Reading the Interface of a Minibinder Against a DUF4258 Protein

The surface this binder covers, on a DUF4258 domain-containing protein from Roseateles, takes in a helix rich in arginine and lysine, a largely hydrophobic strand and an acidic loop.

Target sequence: MTFKKFSIPQLERHIRRIVAQPTRVLWTRHAKQRMRQRHVSLEDALECLRKGRIGLPPEVDIPSARLICRLQWYGAARNVQVCVALDDEDPELIVVTVIA

The starting design is a helical minibinder of 88 residues: MRRKTIKDYKKEYKEELKIFFDLLEKYVKETFGKKAEELTEEQAFKADDFAFDEVYKRVGDKVTAYYLNNFNTLYLFNREAYKELMKQ

The two are predicted to dock like this:
Amino acid sequence: MTFKKFSIPQLERHIRRIVAQPTRVLWTRHAKQRMRQRHVSLEDALECLRKGRIGLPPEVDIPSARLICRLQWYGAARNVQVCVALDDEDPELIVVTVIA
Amino acid sequence: MRRKTIKDYKKEYKEELKIFFDLLEKYVKETFGKKAEELTEEQAFKADDFAFDEVYKRVGDKVTAYYLNNFNTLYLFNREAYKELMKQ
């Protein structure tokens, strides 16, 4: 797939489709450390991926050539943002960081 | 050549995954006196962090370690997804 050519709605649909299969969501150590520091549960982050919106234009991470999407969700008591990486060659969704 | 998936890593590292699972269970029992399903969220994050260090030590490659440790992450945080993945 060529994710950098996807529209924002297409990216959101793709992310939601993958998150429906949680075995396909990979959590980096950095993302988990941020979740621990900011008291964001794995379920809170998944909720953001399921219901959140991409508010800013996705950016290409130059070293990896991955497309970085930041999803935002105002669920629960606070604003949660989850950054995911999409790799044209990798069928899995990678959670890079969490912002809260 | 296509990029390896989580299922490819499961097949390739079958024996290592058994070792990592045993190390994780031992850590949880010795550190918290609990079963994994009884851990608080904070304890689960600590166990996950320990598990990543053990995996990385064994395999020496950060990308491989992050894929393999995701089995530990699912085990600790999403037991049903873990069971589904291991059944396949």

Every structure and every effect on binding described here is computed rather than measured. Each variant adds mutations to the current lead, the best binder so far, and is compared with it.

1. Problem: How does Glu42Asp compare with the starting design? Solution: It is predicted to match it. On binder helix 2, the shorter aspartate gives up packing against target Arg36 but retains the salt bridge. The starting design remains the current lead.

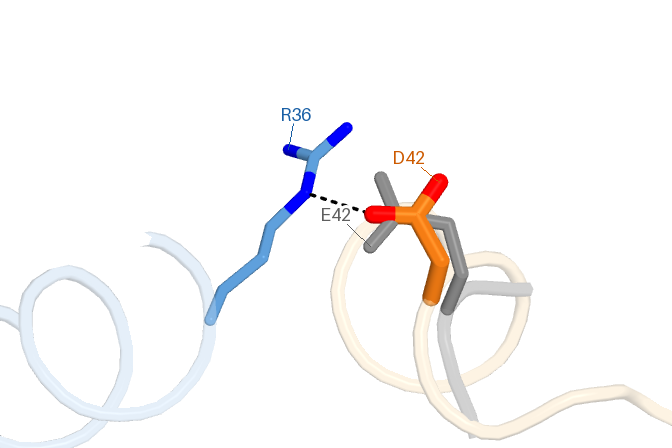
Glu42Asp beside target Arg36, with the old side chain in gray, the new one in orange and target residues in blue. Here and below, any dashes link polar atoms that lie close in one sampled model; the discussion ignores those that don't recur across predictions.

2. Problem: Say we build in Lys7Pro: gain, loss or no real change? Solution: No real change is predicted. Proline can disrupt a helix, but neither residue makes a lasting target contact from this spot at the start of helix 1. Lys7 stays.

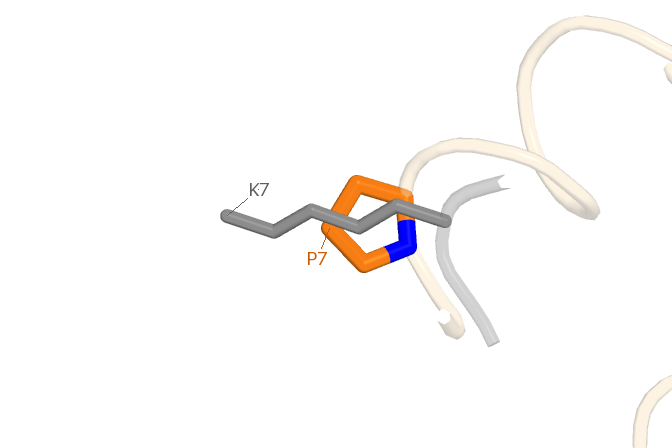
Lys7Pro, with no target residue near enough to be drawn.

3. Problem: In which direction do Glu42Arg and Asp53Ser push binding? Solution: Downward, in the prediction. Helix 2 loses its salt bridges from these positions to target Arg36 and Arg29, and binder Asn70 loses a hydrogen bond to the backbone of target Trp27. Removing acids opposite a basic surface plausibly hurts, though neither mutation can be blamed alone.

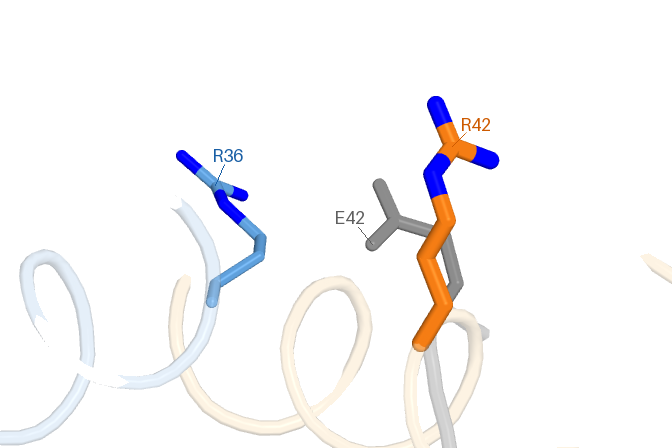
Glu42Arg with target Arg36.

4. Problem: Assume Arg3Ala and Phe52Tyr are introduced. Is binding predicted to drop? Solution: No, it is predicted to stay level. In the binder's opening loop, alanine forfeits a salt bridge to target Asp87 and only grazes the acidic loop. On helix 2, tyrosine rests against target Arg29 as phenylalanine does. Neither is kept.

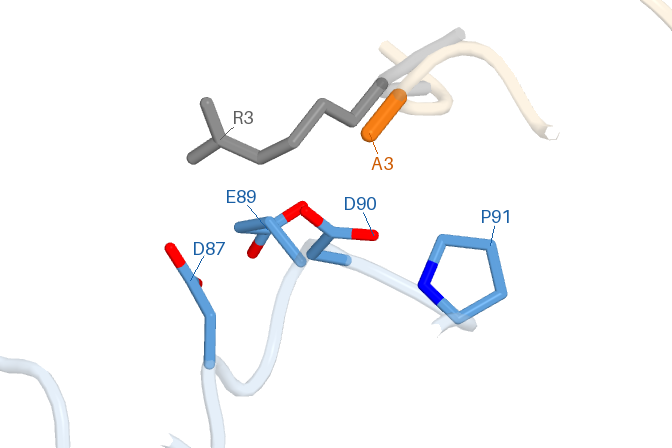
Arg3Ala with target Asp87, Glu89, Asp90 and Pro91.

5. Problem: Would you expect Asp48Glu with Asn78Ser to help the binder engage? Solution: No, the pair is predicted to hinder it severely. In the current lead, Asp48 on helix 2 forms a salt bridge with target Lys32, while loop residue Asn78 brushes target Pro22. The variant cannot be placed reliably. Glutamate may be too long here, but the two effects cannot be separated.

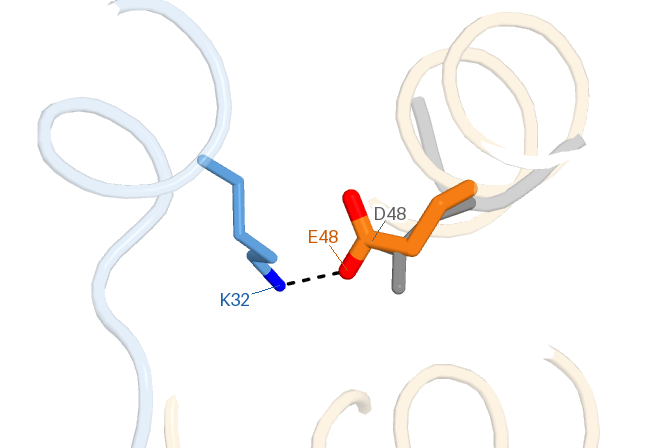
Asp48Glu with target Lys32.

6. Problem: How does Phe45Pro measure up to the current lead? Solution: It is predicted to underperform badly. Binder Phe45 lies against target Lys32, Met35 and Arg36, whose long side chains offer nonpolar surface to a ring. Proline removes that ring and may also distort helix 2, and no convincing complex emerges.

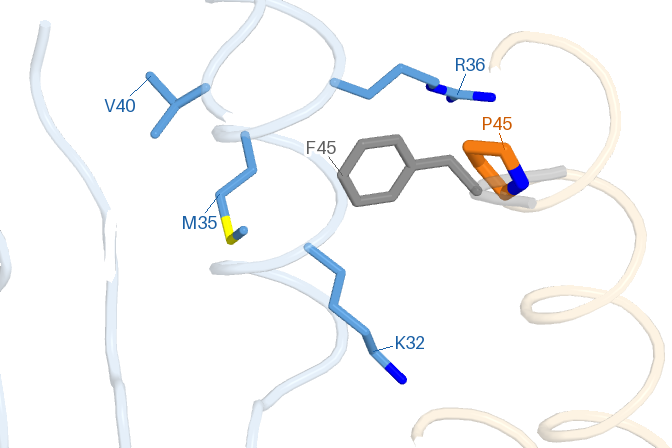
Phe45Pro with target Lys32, Met35, Arg36 and Val40.

7. Problem: Say we introduce Lys46Glu and Val63Glu: gain, loss or no real change? Solution: A predicted gain. Binder Lys46 presses a positive charge against target Arg36, whereas glutamate only skims that residue. On helix 3, Val63 has no steady partner, but Glu63 forms a salt bridge with target Arg66. Relieved repulsion, added attraction or both could be responsible. This variant becomes the current lead.

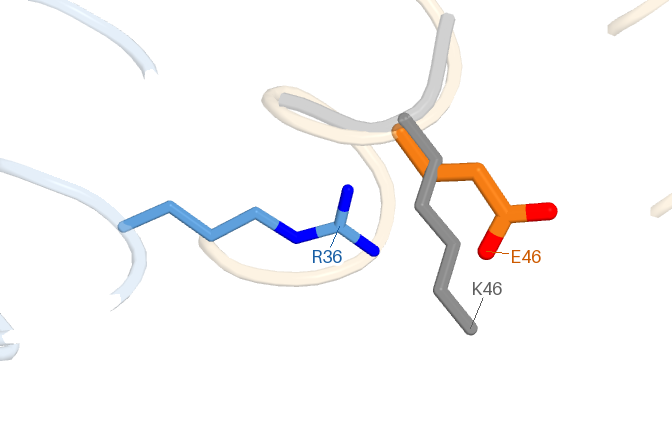
Lys46Glu with target Arg36.

8. Problem: Which way does Phe52Tyr alone push binding? Solution: Nowhere; predicted binding stays put. Either ring leans on target Arg29, so the hydroxyl seems to add little. Packing against target Thr23 passes from binder Leu74 to Glu84. Phe52 stays.

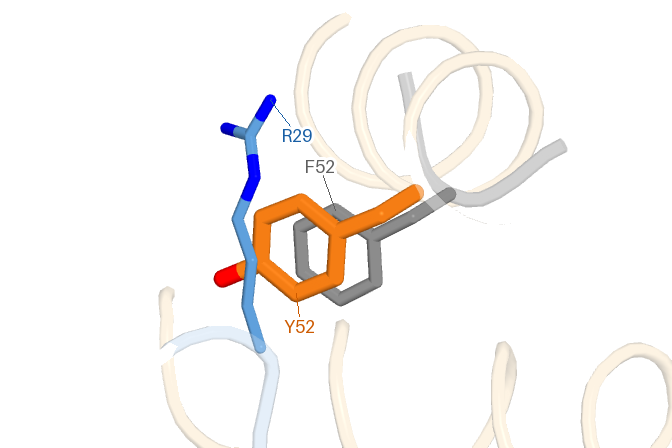
Phe52Tyr with target Arg29.

9. Problem: Assume Glu46Asp and Asp53Glu are made. Is binding predicted to fall? Solution: No, it is expected to hold steady. Binder Asp46 gains a salt bridge to target Arg36, and Glu53 preserves the one to target Arg29. These helix 2 positions appear to accept either acid, at least in combination. The current lead stands.

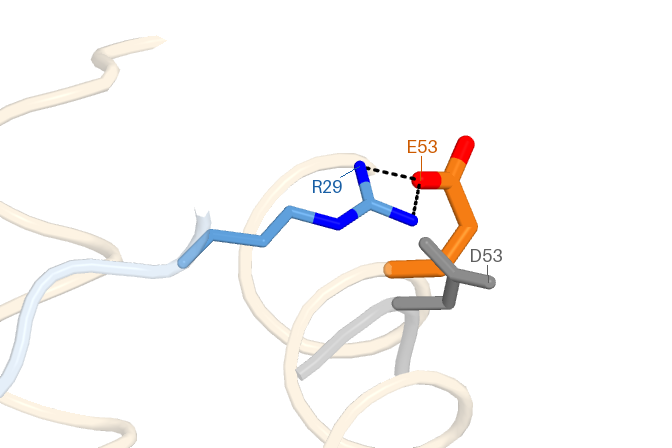
Asp53Glu with target Arg29.

10. Problem: Would you expect Thr5Met with Leu74Ile to help? Solution: No, modelled binding weakens. In the opening loop, Thr5 sits against target Pro91, while methionine only brushes target Pro91 and Glu92. Nearby, binder Arg3 loses its salt bridge to target Asp87. On helix 3, Ile74 still meets target Thr23. The contacts point toward the loop, but neither mutation is tested alone.

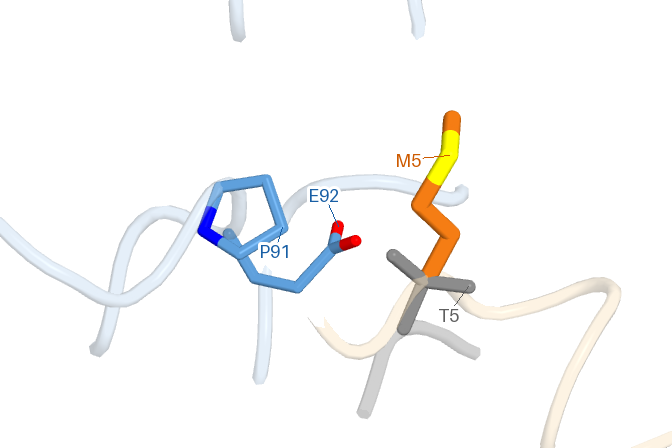
Thr5Met with target Pro91 and Glu92.

11. Problem: How does Arg3Asn fare against the current lead? Solution: The prediction puts them about even. Asparagine keeps the packing against target Glu89 and Asp90. It loses the salt bridge to target Asp87 but also removes a positive charge near target Arg66, and these effects may cancel. Arg3 stays.

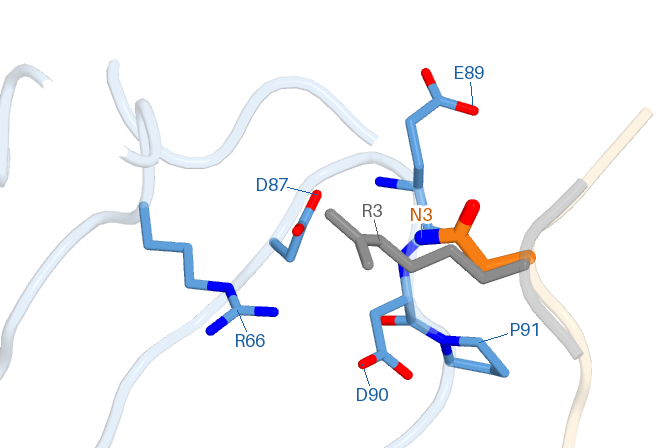
Arg3Asn with target Arg66, Asp87, Glu89, Asp90 and Pro91.

12. Problem: Say we combine Ile6Val and Phe45Ile: gain, loss or no real change? Solution: A large predicted loss, with no dependable placement of the binder. Ile6 on helix 1 makes a backbone hydrogen bond to target Glu92, which valine could in principle also make. Suspicion therefore falls on the missing ring at 45, although this pair cannot establish that.

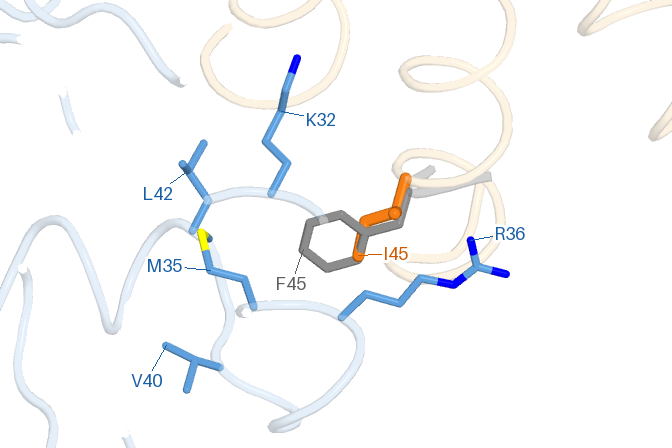
Phe45Ile with target Lys32, Met35, Arg36, Val40 and Leu42.

13. Problem: In which direction does Asp49Tyr move binding? Solution: Sharply downward, as modelled. Asp49 on helix 2 forms a salt bridge with target Arg29, while tyrosine lies against target Gln33 and Arg36 instead. The new packing apparently cannot replace a small, charged partner for that arginine.

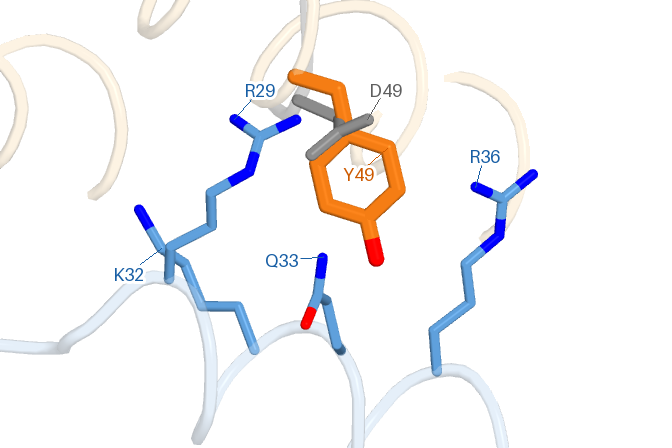
Asp49Tyr with target Arg29, Lys32, Gln33 and Arg36.

14. Problem: Assume Asn78Asp is introduced. Is binding predicted to drop? Solution: No, it is predicted to rise. Asparagine in this binder loop grazes target Pro22, and aspartate adds only faint contact with target Leu42 and Leu46. Elsewhere, binder Tyr66 picks up target Ile94, and binder Glu84 replaces Leu74 against target Thr23. These shifts do not clearly explain the gain. Asp78 joins the current lead.

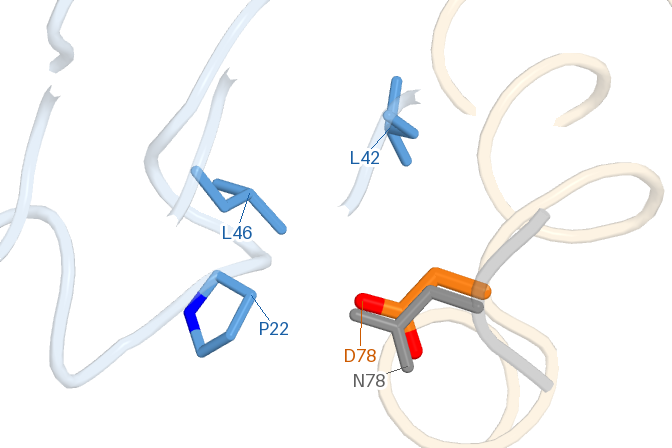
Asn78Asp with target Pro22, Leu42 and Leu46.

15. Problem: Would you expect Phe45Ile on its own to help? Solution: No, it is predicted to hinder engagement greatly, again leaving no trustworthy complex. This mutation does the damage without Ile6Val. Isoleucine is hydrophobic too, so the patch formed by target Lys32, Met35 and Arg36 seems to need the size or flat shape of the ring.

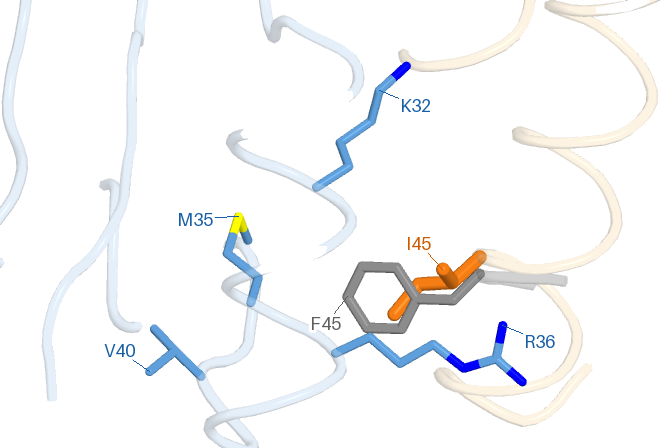
Phe45Ile with target Lys32, Met35, Arg36 and Val40.

16. Problem: How does Asp49Ser with Thr73Asp compare with the current lead? Solution: It is expected to fall far short, and its position on the target is unresolved. Serine removes an acid that pairs with target Arg29. On helix 3, aspartate replaces a threonine that touches target Trp27 and hydrogen-bonds to target Lys32. Either the lost salt bridge or a charge beside tryptophan could be costly.

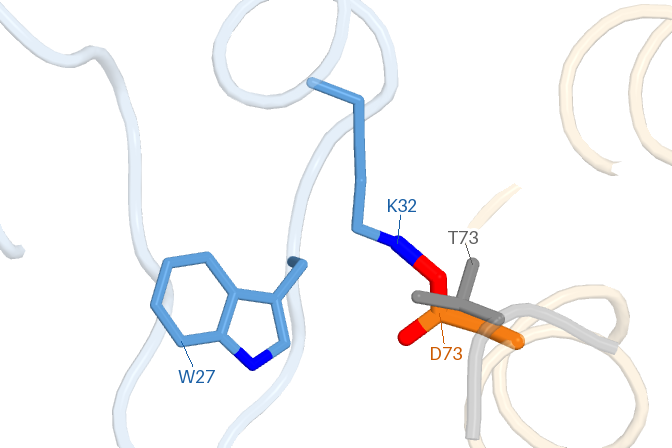
Thr73Asp with target Trp27 and Lys32.

17. Problem: Say we make Tyr66Glu: gain, loss or no real change? Solution: A gain is predicted. Tyr66 on helix 3 rests against target Thr28 and Ile94. Glutamate keeps the first contact, drops the second and adds a hydrogen bond to the backbone of target Arg29, while binder Thr73 gains packing against target Lys32. A carboxylate suits an exposed backbone NH, which may explain the improvement. Glu66 is carried forward.

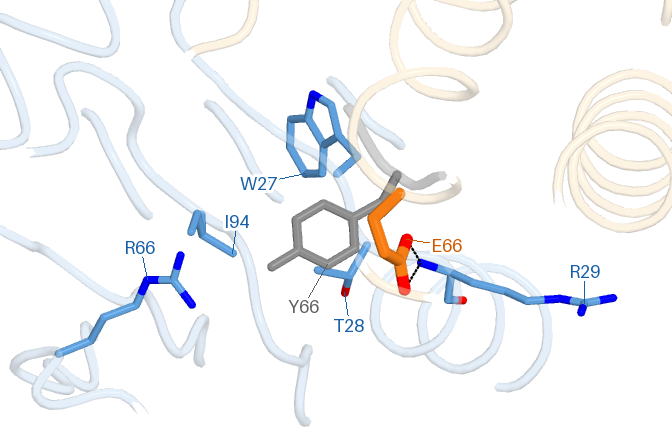
Tyr66Glu with target Trp27, Thr28, Arg29, Arg66 and Ile94.

18. Problem: Which way does Ala44Lys push binding? Solution: Neither way, according to the prediction. Although it adjoins Phe45 on helix 2, position 44 makes no persistent target contact with either side chain, which probably explains why the added charge is tolerated. Ala44 stays.

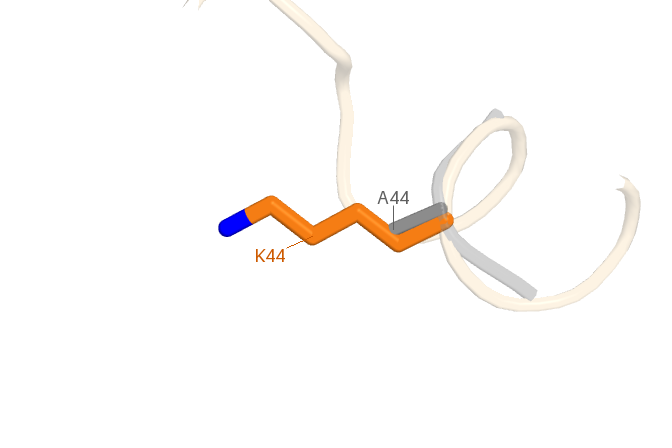
Ala44Lys, with no target residue near enough to be drawn.

19. Problem: Assume Asp48Thr is introduced. Is binding predicted to weaken? Solution: No, it is predicted to stay level. Threonine still sits against target Lys32, with a hydrogen bond replacing the salt bridge. Binder Glu46 gains a salt bridge to target Arg36, while binder Thr5 loses its packing against target Pro91. A charge at 48 appears dispensable here, and the current lead is unchanged.

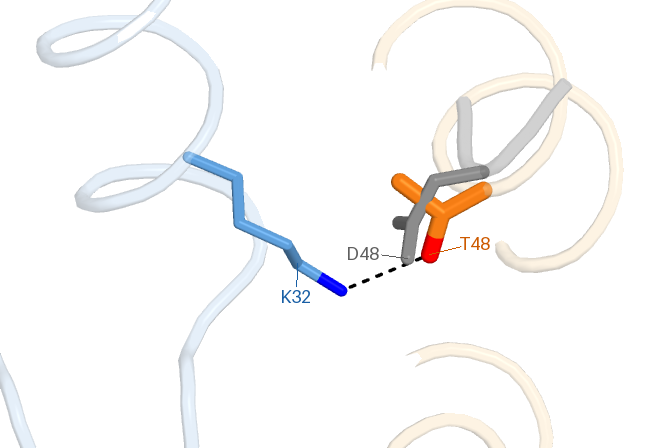
Asp48Thr with target Lys32.

The best design overall is variant 17, carrying Lys46Glu, Val63Glu, Tyr66Glu and Asn78Asp. It is predicted to bind far better than the starting design, and its interface is modelled with confidence.

Final sequence: MRRKTIKDYKKEYKEELKIFFDLLEKYVKETFGKKAEELTEEQAFEADDFAFDEVYKRVGDKETAEYLNNFNTLYLFDREAYKELMKQ

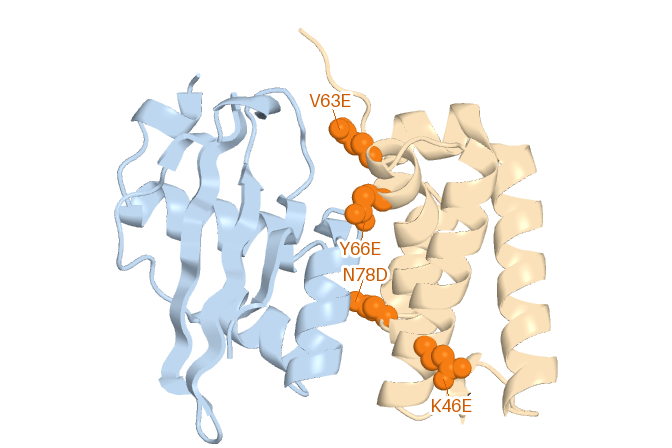
The final complex, with the target in pale blue, the binder in pale orange and the side chains that differ from the start as orange spheres.

What, then, does this target want from a binder? The predictions favor an aromatic anchor surrounded by acids. On helix 2, Phe45 covers target Lys32, Met35 and Arg36, while Asp49 pairs with target Arg29. Binder positions 42 and 53 appear to take either acid, 48 takes aspartate or threonine, and 52 takes phenylalanine or tyrosine.

They also favor glutamates at binder positions 46 and 63, tested together, near target Arg36 and Arg66, a glutamate at 66 that reaches the target backbone, and, for unclear reasons, aspartate at 78. Binder Tyr67, Asn70 and Thr73 line the target strand, though their individual worth is untested.

The predictions argue against proline or isoleucine at 45 and tyrosine at 49. With blame unresolved within each pair, they also disfavor Glu42Arg with Asp53Ser, Asp48Glu with Asn78Ser, Thr5Met with Leu74Ile, and Asp49Ser with Thr73Asp.